Engineer: The target is the bacterial transcription antitermination protein NusB: MSLKPSHRRKARHYAVQAIYQWQMSGNELADIENQFIETINPKKVEVPFFLELLRGTLTQLNELDETIKPHVDREVDLIDPVERAILRLSVFELSQRHDIPYKVVINEALELAKIFGAEEGHKYVNGVLDKVAKQLRPLEIRT

The starting design is an antibody Fv, numbered sequentially along each chain: VH: QITLKESGPTLVKPTQTLTLTCTVSGFSLTKYGVHWIRQPPGKALEWLGVILSNGNKQYNAAFMSRLTITKDNSKNQVVLTMNNMDPVDTATYYCARLSSKVLQLVYWGQGTLVTVSS VL: DIQMTQSPSSLSASVGDRVTITCKASQDVVLFLAWYQQKPGKAPKLLIYDVDRRFTGVPDRFSGSGYGTDFTFTISSLQPEDIATYFCQQNILLRYTFGQGTKLEIK

The two are predicted to dock like this:
């Protein structure tokens, strides 16, 4: 019997959609946030987690991009927009949600890349996040 | 009141370039993107592309080699240009906008039928 | 691209009948699925978004369900004004694809 995605997993799905819309349109965070709050069913999605992911990622964008930059071969704004949104979201989780194990953050990012990304995008995302995790979570990574 | 209206030729010869204009009212092109969708007679809707509020564009891969979407924010106009028209491109062409409350196309123009034939 | 396949392609039913239309996505679209109604010569009208949320003003006889790749649209008690073509649409990442439609006729 298959399991349904968790409310947190659905919150990540909406967060990627919202961050992607922000990257592509340049609309104000408040306008995007209001649009998604009106759309999301709070009985099926952990709305506080969605808001934390969206607000946290977009209000800390410079810091997140500086964390990503050493581990990629181009400017962050030149990374594929889907992969860029996933990387930004996932690095926010790695840096700000130490209560979530780094392997869980990476696994959820791979799942996002398989759903939203182009073929093979999940391999790219995995490679970058493995390197970022070594930087941000050295004590959690014992080797 | 939010309105969109398509205008342009109703007949185009094969190999010619189609140019359609979407004139919008009741909202700013600096705040909302405009989508183009077509529907061949009796067939499925096909999304063609979007020009976003900031001018960024996304095109359907099947059309991107022949398709250009541009806009003039001050004139409230969005322009679809499609090169090398073929009889299979005969369709009703719509412009549309997302709702401010949901992530779906809610505001549609009336559509304009474009026939491609000799 | 994500292809949306509807079944059946056409359907005849009587007033009062329960009508069910299915939509299958070629890959996982999670909850990013909408249903539209289109009457001849008119632009499409949104009925259902995010699988099961009714748009403003849509009668409660219209409903949707599903997840991932398999989705269902239901009219609980068909009315004469429901004669139309119905189609699904996915909207992952501002990239839209539509089902081929189901023409609904009343016997």
């Amino acid at each position: 019997m298959s399991l349904k995605p968790s409310h947190r997993r659905k919150a990540r799905h909406y967060a990627v959609q919202a961050i992607y819309q922000w990257q592509m349109s340049g609309n104000e965070l408040a306008d995007i946030e209001n649009q998604f709050i009106e759309t999301i069913n709070p009985k099926k999605v952990e709305v506080p987690f969605f808001l934390e992911l969206l607000r946290g990622t977009l209000t800390q964008l410079n810091e997140l991009d500086e964390t990503i930059k050493p581990h990629v071969d181009r400017e962050v704004d030149l990374i594929d927009p889907v992969e860029r949104a996933i990387l930004r979201l996932s690095v926010f989780e790695l840096s700000q949600r130490h209560d979530i194990p780094y392997k869980v953050v990476i696994n959820e990012a791979l799942e996002l890349a398989k759903i939203f990304g182009a073929e093979e995008g999940h391999k790219y995302v995995n490679g970058v996040l493995d390197k970022v995790a070594k930087q941000l979570r050295p004590l959690e990574i014992r080797t | 009141q939010i309105t969109l209206k398509e205008s342009g030729p109703t007949l185009v010869k094969p190999t010619q370039t189609l140019t359609l204009t979407c004139t919008v009212s009741g909202f700013s092109l600096t705040k909302y993107g405009v989508h183009w969708i077509r529907q061949p007679p009796g067939k499925a809707l096909e999304w063609l592309g979007v020009i976003l509020s900031n001018g960024n564009k996304q095109y359907n891969a099947a059309f991107m080699s022949r398709l250009t979407i541009t806009k003039d924010n001050s004139k409230n106009q969005v322009v679809l240009t499609m090169n090398n028209m073929d009889p299979v491109d005969t369709a009703t062409y719509y412009c549309a906008r997302l709702s401010s409350k949901v992530l779906q196309l809610v505001y549609w123009g009336q559509g304009t039928l474009v026939t491609v034939s000799s | 691209d994500i292809q949306m396949t509807q079944s059946p392609s056409s359907l005849s039913a009587s007033v009062g009948d329960r009508v069910t239309i299915t939509c299958k996505a070629s890959q996982d679209v999670v909850l990013f699925l909408a249903w539209y109604q289109q009457k001849p010569g008119k632009a499409p009208k949104l009925l259902i978004y995010d699988v099961d949320r009714r748009f403003t003003g849509v009668p409660d006889r219209f409903s949707g369900s599903g997840y991932g790749t398999d989705f269902t649209f239901t009219i609980s008690s068909l009315q004469p004004e429901d004669i139309a073509t119905y189609f699904c649409q996915q909207n992952i990442l501002l990239r839209y694809t539509f089902g081929q439609g189901t023409k609904l006729e009343i016997k």

How does it sit?

Analyst: All the structures and binding effects here are computed, not measured in a laboratory. The light-chain loops CDR-L1 and CDR-L3 cover a helical patch around target Tyr14, Gln17 and Phe116, with light-chain Phe32 and Leu93 packing against it. Light-chain Asp52, in CDR-L2, forms a salt bridge with target Lys44. On the heavy-chain side, CDR-H2 hydrogen-bonds to the backbone of target Met24 and Ser25, while CDR-H3 lies against target Gln35 and Phe36.

Engineer: Does the mutant with asparagine in place of light-chain Phe32 bind less well than the starting design?

Analyst: No, it is predicted to bind about as well. The ring's packing against target Tyr14, Gln17 and Phe116 gives way to a hydrogen bond with Gln17, while light-chain Asn91 and Leu93 lose their backbone bonds to that residue. The new bond may offset the losses. The starting design remains the current lead.

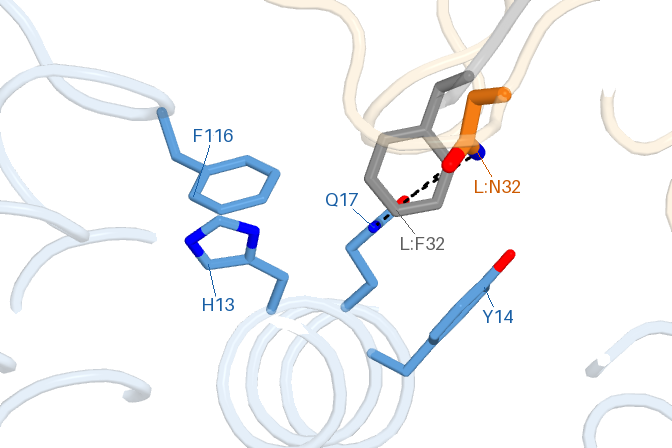
Asparagine (orange) in place of light-chain Phe32 (gray), with target His13, Tyr14, Gln17 and Phe116 in blue. These views use one predicted model apiece and draw its polar contacts as dashes; the discussion ignores those that don't recur across predictions.

Engineer: What's the verdict on valine in place of heavy-chain Leu103?

Analyst: Favourable: predicted binding improves. Both side chains rest on target Gln35 and Phe36, but neighbouring heavy-chain Val102 gains a backbone hydrogen bond to target Gln35. The shorter side chain may let CDR-H3 settle better against the helix. This mutant becomes the current lead.

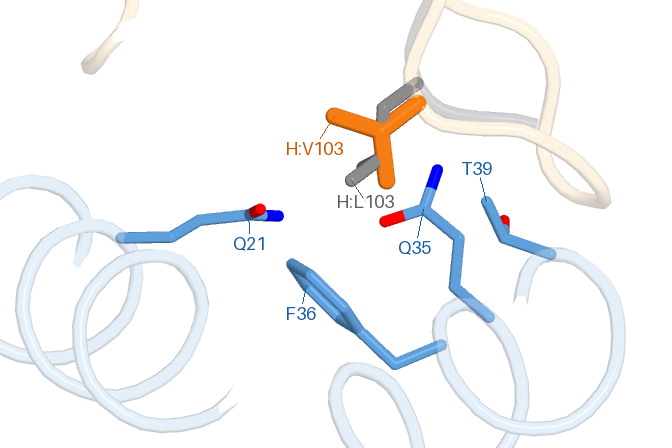
Valine in place of heavy-chain Leu103, with target Gln21, Gln35, Phe36 and Thr39.

Engineer: Briefly: phenylalanine in place of light-chain Leu94, and binding?

Analyst: No clear predicted effect. In the current lead this CDR-L3 leucine meets target Tyr20, and the ring also reaches target Gln21. That extra contact apparently adds little here, so leucine stays.

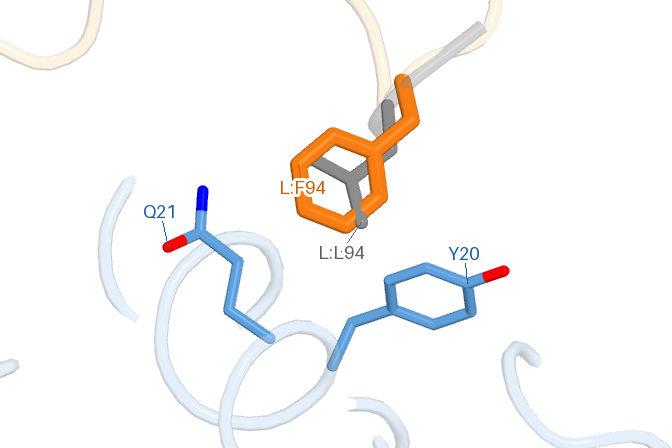
Phenylalanine in place of light-chain Leu94, with target Tyr20 and Gln21.

Engineer: Will the target be bound less tightly with histidines in place of heavy-chain Lys101, Val102 and Val103, plus serine in place of light-chain Leu31?

Analyst: Yes, less tightly, as modelled. Heavy-chain His101 meets target Glu38, and heavy-chain His103 hydrogen-bonds to target Gln21 and Gln35 but gives up Phe36. The backbone bond from heavy-chain position 102 disappears, as does light-chain Leu31's packing against target Lys10 and Tyr14. Polar gains may not repay the lost packing, though no single change can be blamed. None is kept.

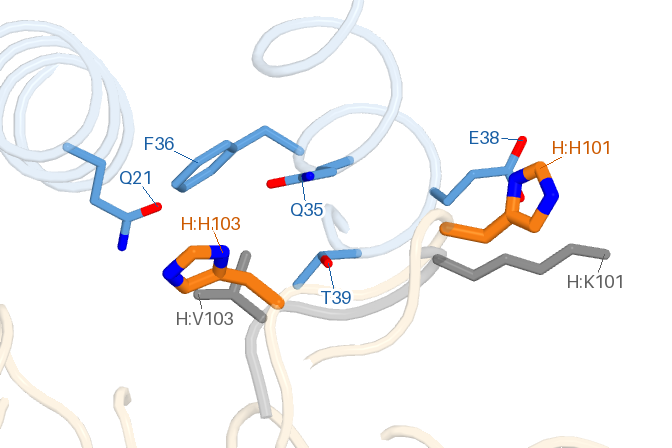
Histidines in place of heavy-chain Val103 and Lys101, with target Gln21, Gln35, Phe36, Glu38 and Thr39.

Engineer: Can you tell me how binding shifts, if at all, with methionine in place of heavy-chain Ser100?

Analyst: It shifts downward in the prediction, so serine stays. Either residue only grazes target Gln35, and the contacts don't explain the drop.

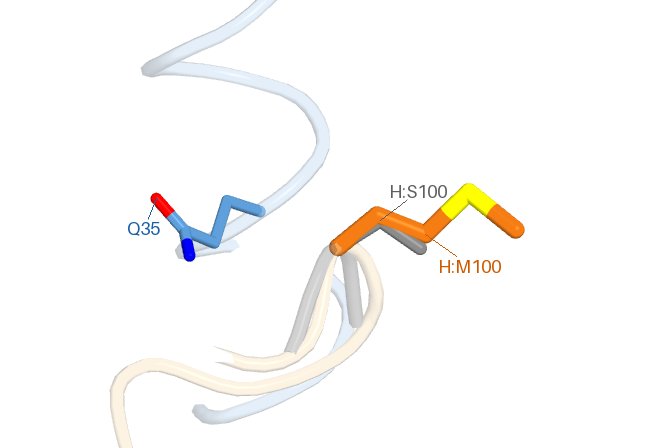
Methionine in place of heavy-chain Ser100, with target Gln35.

Engineer: Does the mutant with serine in place of heavy-chain Lys101 bind less well than the current lead?

Analyst: Yes, it is expected to bind less well. Both residues merely skim target Gln35, Glu38 and Thr39, so direct contacts offer no reason. Lysine, which stays, may supply a longer-range attraction to that glutamate.

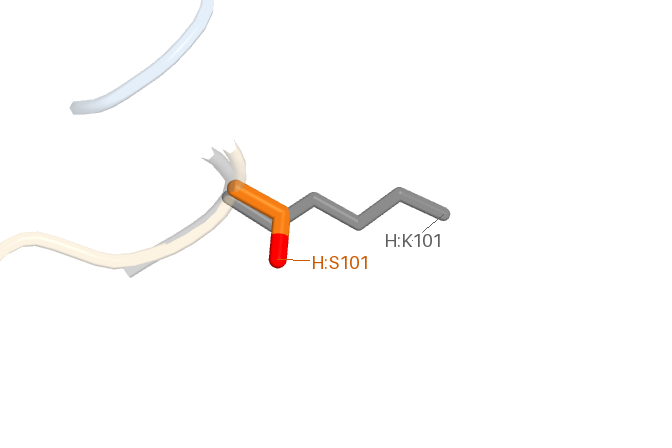
Serine in place of heavy-chain Lys101, with no target residue near enough to show.

Engineer: What's the verdict on tyrosine in place of heavy-chain Lys31?

Analyst: Unfavourable, with weaker predicted binding, so lysine stays. This CDR-H1 lysine pairs with target Asp31 in the starting design, but in the current lead it only brushes target Asn27, as does tyrosine. Lost charge attraction is a possible cause, though the contacts don't establish it.

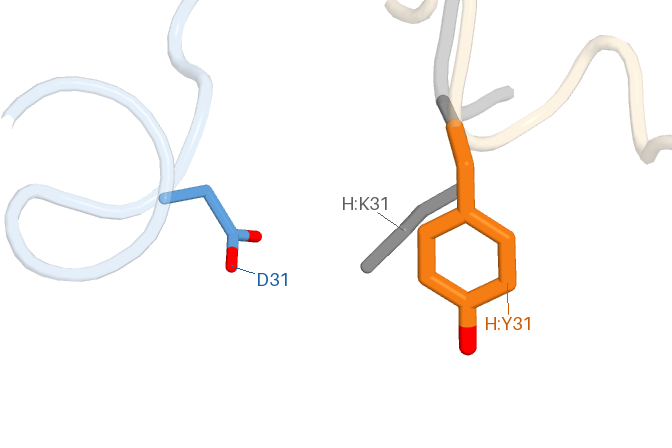
Tyrosine in place of heavy-chain Lys31, with target Asp31.

Engineer: Briefly: serine in place of light-chain Phe32, and binding?

Analyst: It impairs predicted binding severely, and the ring stays. Packing against target His13, Tyr14, Gln17 and Phe116 shrinks to a faint touch on Gln17. Light-chain Asn91 also loses its backbone bond, and heavy-chain Leu52 leaves target Ser25. Serine is probably too short to make the compensating hydrogen bond that asparagine offers.

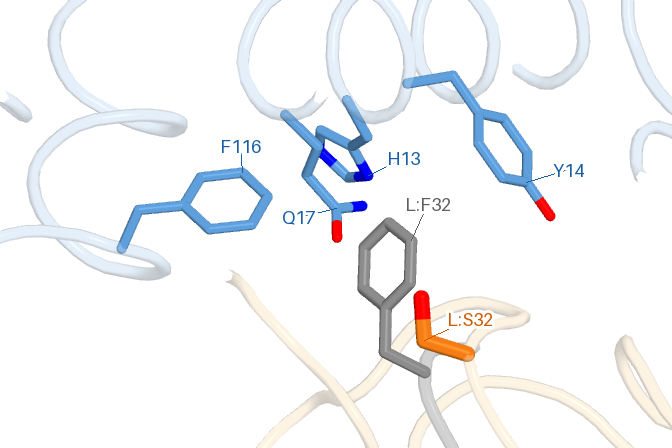
Serine in place of light-chain Phe32, with target His13, Tyr14, Gln17 and Phe116.

Engineer: Take leucine in place of heavy-chain Val103, glycine in place of light-chain Val30, and methionines in place of light-chain Phe32 and Asn91. Will the target be bound less tightly?

Analyst: Yes, less tightly, by the prediction. Leucine adds contact with target Thr39, but glycine abandons target His13 and Ile115. Light-chain Met32 retains only target Tyr14, and light-chain Met91 lacks the backbone bond to target Gln17. The thinner light-chain interface plausibly accounts for the decline, and the set is dropped.

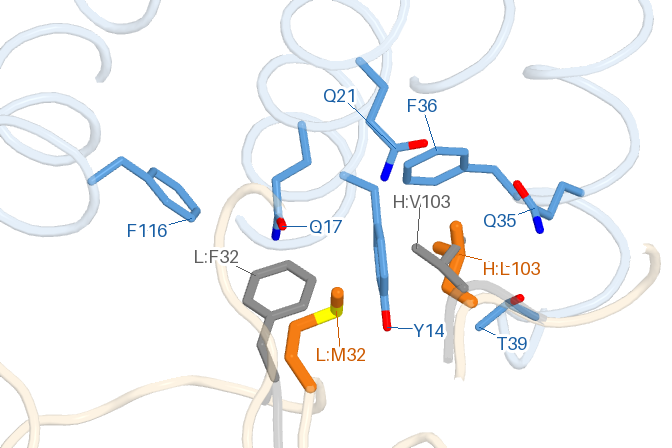
Leucine in place of heavy-chain Val103 and methionine in place of light-chain Phe32, with target residues including Tyr14, Gln17, Gln35 and Phe36.

Engineer: How does binding shift, if at all, with isoleucine in place of heavy-chain Val102?

Analyst: Computed binding shifts upward. Valine's contact is a backbone bond to target Gln35, whereas isoleucine lies against target Glu38, perhaps because its extra carbon reaches the glutamate's nonpolar stem. The gain comes despite light-chain Asp28 sitting near the like-charged target Glu111. This is now the current lead.

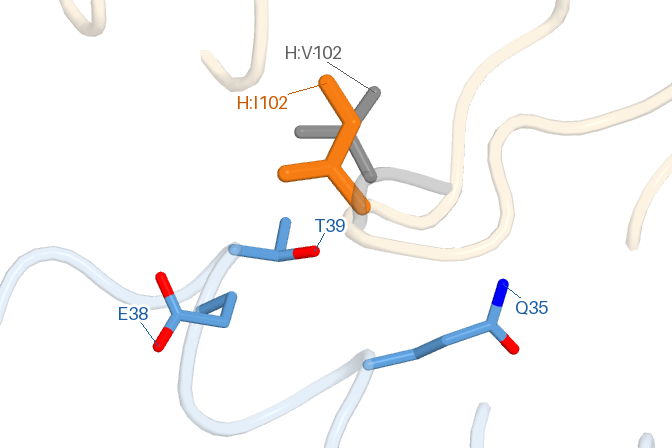
Isoleucine in place of heavy-chain Val102, with target Gln35, Glu38 and Thr39.

Engineer: Consider leucines in place of heavy-chain Ser53 and light-chain Asp28, threonine in place of light-chain Asp52, and tyrosine in place of light-chain Arg53. Does that mutant bind less well?

Analyst: Yes, far less well in the prediction, and it is set aside. Its placement is too uncertain to describe new contacts. In the current lead, heavy-chain Ser53 hydrogen-bonds to target Ser25 and Asn27, while light-chain Asp52 and Arg53 engage target Thr39, Ile40, Asn41 and Lys44. Replacing these polar partners may outweigh any relief of repulsion at target Glu111.

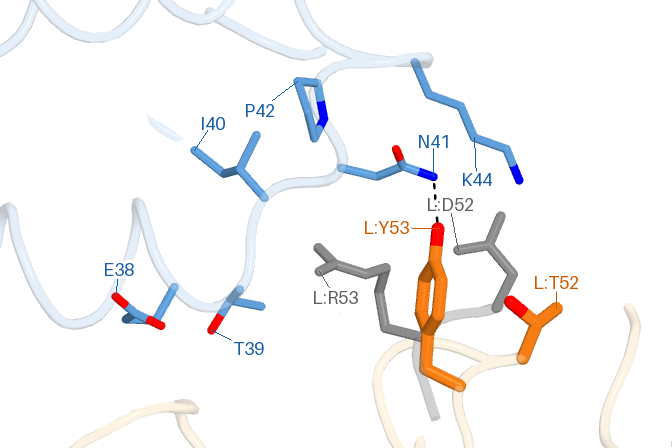
Tyrosine in place of light-chain Arg53 and threonine in place of light-chain Asp52, with target Glu38 through Pro42 and Lys44.

Engineer: What's the verdict on tryptophan, leucine and aspartate in place of heavy-chain Leu52, Gln58 and Ser100 respectively, with phenylalanine in place of light-chain Leu94?

Analyst: Favourable: modelled binding improves, and all four enter the current lead. Tryptophan extends the CDR-H2 packing from target Met24 to Ser25, and phenylalanine spreads from target Gln21 to Gln17 and Tyr20. Heavy-chain Leu58 gives up glutamine's hydrogen bond to target Tyr20 and contact with Met24, while aspartate, like serine, hardly meets target Gln35. Broader aromatic packing may help, but the phenylalanine alone is neutral in an earlier background, and no one change can take the credit.

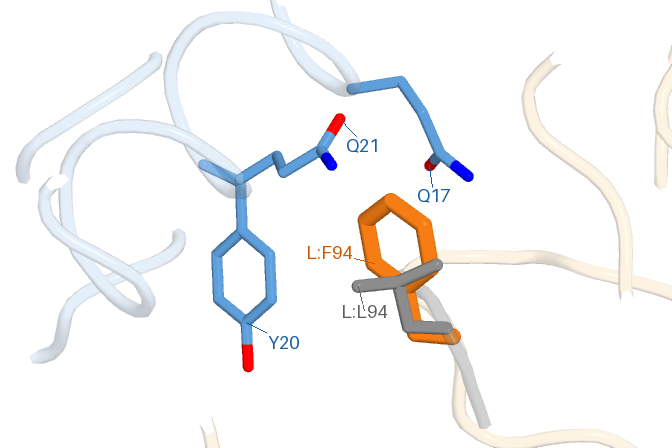
Phenylalanine in place of light-chain Leu94, with target Gln17, Tyr20 and Gln21.

Engineer: Briefly: glutamine in place of light-chain Asn91, and binding?

Analyst: Essentially no predicted effect. Both amides keep the backbone hydrogen bond to target Gln17, which may explain the tolerance. Light-chain Asp28 gains contact with target Ile115 without evident benefit. Asparagine stays.

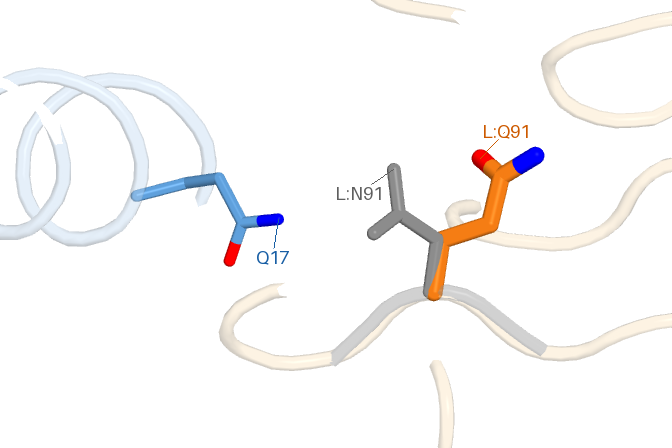
Glutamine in place of light-chain Asn91, with target Gln17.

Engineer: Take asparagines in place of heavy-chain Ser53 and light-chain Phe32, threonine in place of heavy-chain Asn56, and tyrosine in place of light-chain Arg53. Will the target be bound less tightly?

Analyst: Yes, much less tightly, as computed, so none is kept. Both heavy-chain replacements preserve their hydrogen bonds. Light-chain Asn32 again trades ring packing for a bond to target Gln17, and light-chain Tyr53 lies against target Thr39 and Asn41 without arginine's bonds to the target backbone. Some contacts form elsewhere, but light-chain Asp52 and Asn91 lose hydrogen bonds too. Since light-chain Asn32 alone is tolerated in the starting design, losing arginine is a reasonable suspect, though that change is never isolated.

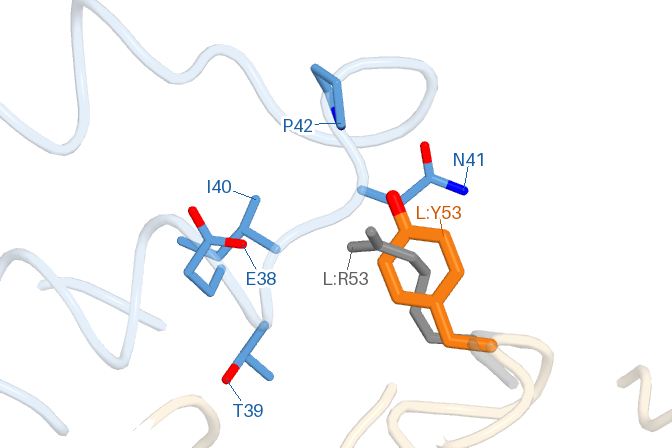
Tyrosine in place of light-chain Arg53, with target Glu38, Thr39, Ile40, Asn41 and Pro42.

Engineer: Can you say how binding shifts, if at all, with asparagine in place of heavy-chain Ser99?

Analyst: It doesn't shift appreciably in the prediction. The hydrogen bond to target Gln35 comes from the backbone, so either side chain can presumably serve. Heavy-chain Asp100 adds a backbone bond to the same glutamine, to no clear advantage. Serine stays.

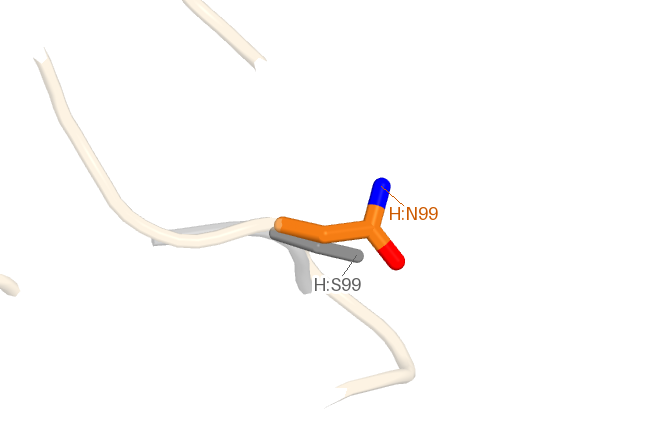
Asparagine in place of heavy-chain Ser99, with no target residue near enough to show.

Engineer: Does the mutant with threonine in place of heavy-chain Val103 bind less well than the current lead?

Analyst: No, about as well, as modelled. Threonine has valine's shape, keeps the packing against target Gln35 and Phe36, and adds a hydroxyl bond to target Thr39. That bond may just repay the cost of removing the hydroxyl from water. Valine stays.

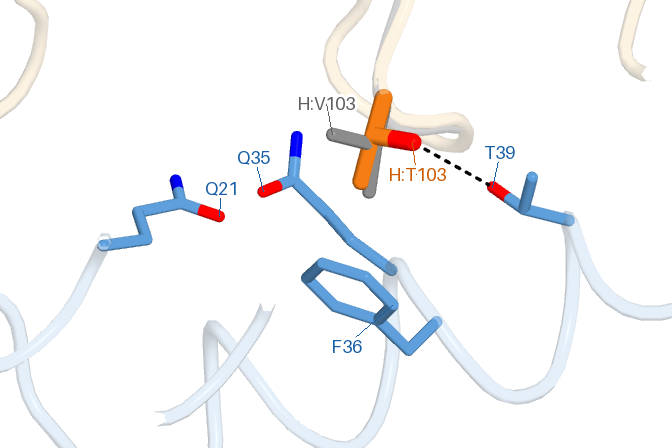
Threonine in place of heavy-chain Val103, with target Gln21, Gln35, Phe36 and Thr39.

Engineer: What's the verdict on aspartate in place of heavy-chain Ile102?

Analyst: Unfavourable, with weaker binding expected. The backbone bond to target Gln35 survives, but packing moves from target Glu38 to Thr39, possibly because the two acids repel. Light-chain Asp50 also loses contact with target Thr39, and light-chain Asp52 loses its bond to target Asn41. Isoleucine stays.

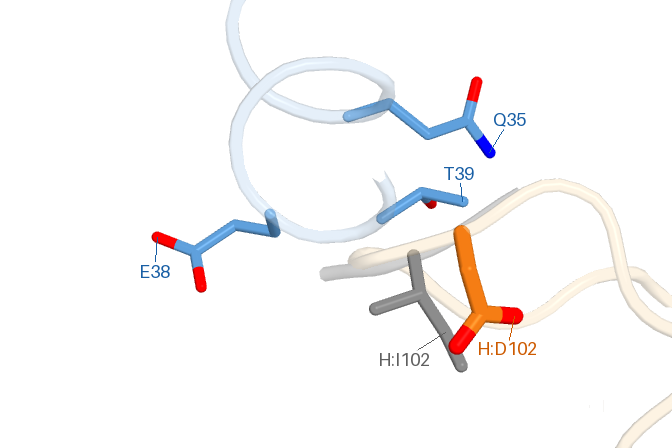
Aspartate in place of heavy-chain Ile102, with target Gln35, Glu38 and Thr39.

Engineer: Which design comes out best overall?

Analyst: The one carrying heavy-chain Trp52, Leu58, Asp100, Ile102 and Val103 with light-chain Phe94. It is predicted to bind far better than the starting design, and its interface is modelled with confidence. Its sequence is: VH: QITLKESGPTLVKPTQTLTLTCTVSGFSLTKYGVHWIRQPPGKALEWLGVIWSNGNKLYNAAFMSRLTITKDNSKNQVVLTMNNMDPVDTATYYCARLSDKIVQLVYWGQGTLVTVSS VL: DIQMTQSPSSLSASVGDRVTITCKASQDVVLFLAWYQQKPGKAPKLLIYDVDRRFTGVPDRFSGSGYGTDFTFTISSLQPEDIATYFCQQNILFRYTFGQGTKLEIK

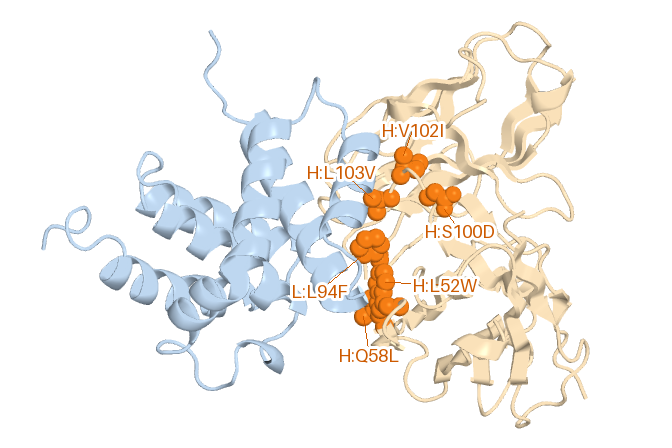
The whole final complex, with the target pale blue, the binder pale orange and side chains that differ from the start as orange spheres.

Engineer: What does this target want from a binder?

Analyst: The predictions favour broad packing around target Tyr14, Gln17, Tyr20 and Phe116, supplied by light-chain Phe32, Leu93 and Phe94. At light-chain position 32, asparagine can substitute in the starting design, but serine is very costly. Along the target helix from Gln35 to Thr39, they favour compact branched side chains: isoleucine at heavy-chain position 102, and valine or threonine at 103.

Around target Met24 and Ser25, the preferred design combines heavy-chain Trp52 with hydrogen bonds from heavy-chain Ser53, Asn54 and Asn56. From target Thr39 to Lys44, it keeps the charged light-chain Asp52 and Arg53. The evidence for both regions comes from grouped changes.

The predictions argue against aspartate at heavy-chain position 102, methionine at 100, and the tested replacements of heavy-chain Lys31 and Lys101, even though those lysines make little direct contact. An extra hydrogen bond alone is no assurance of better predicted binding.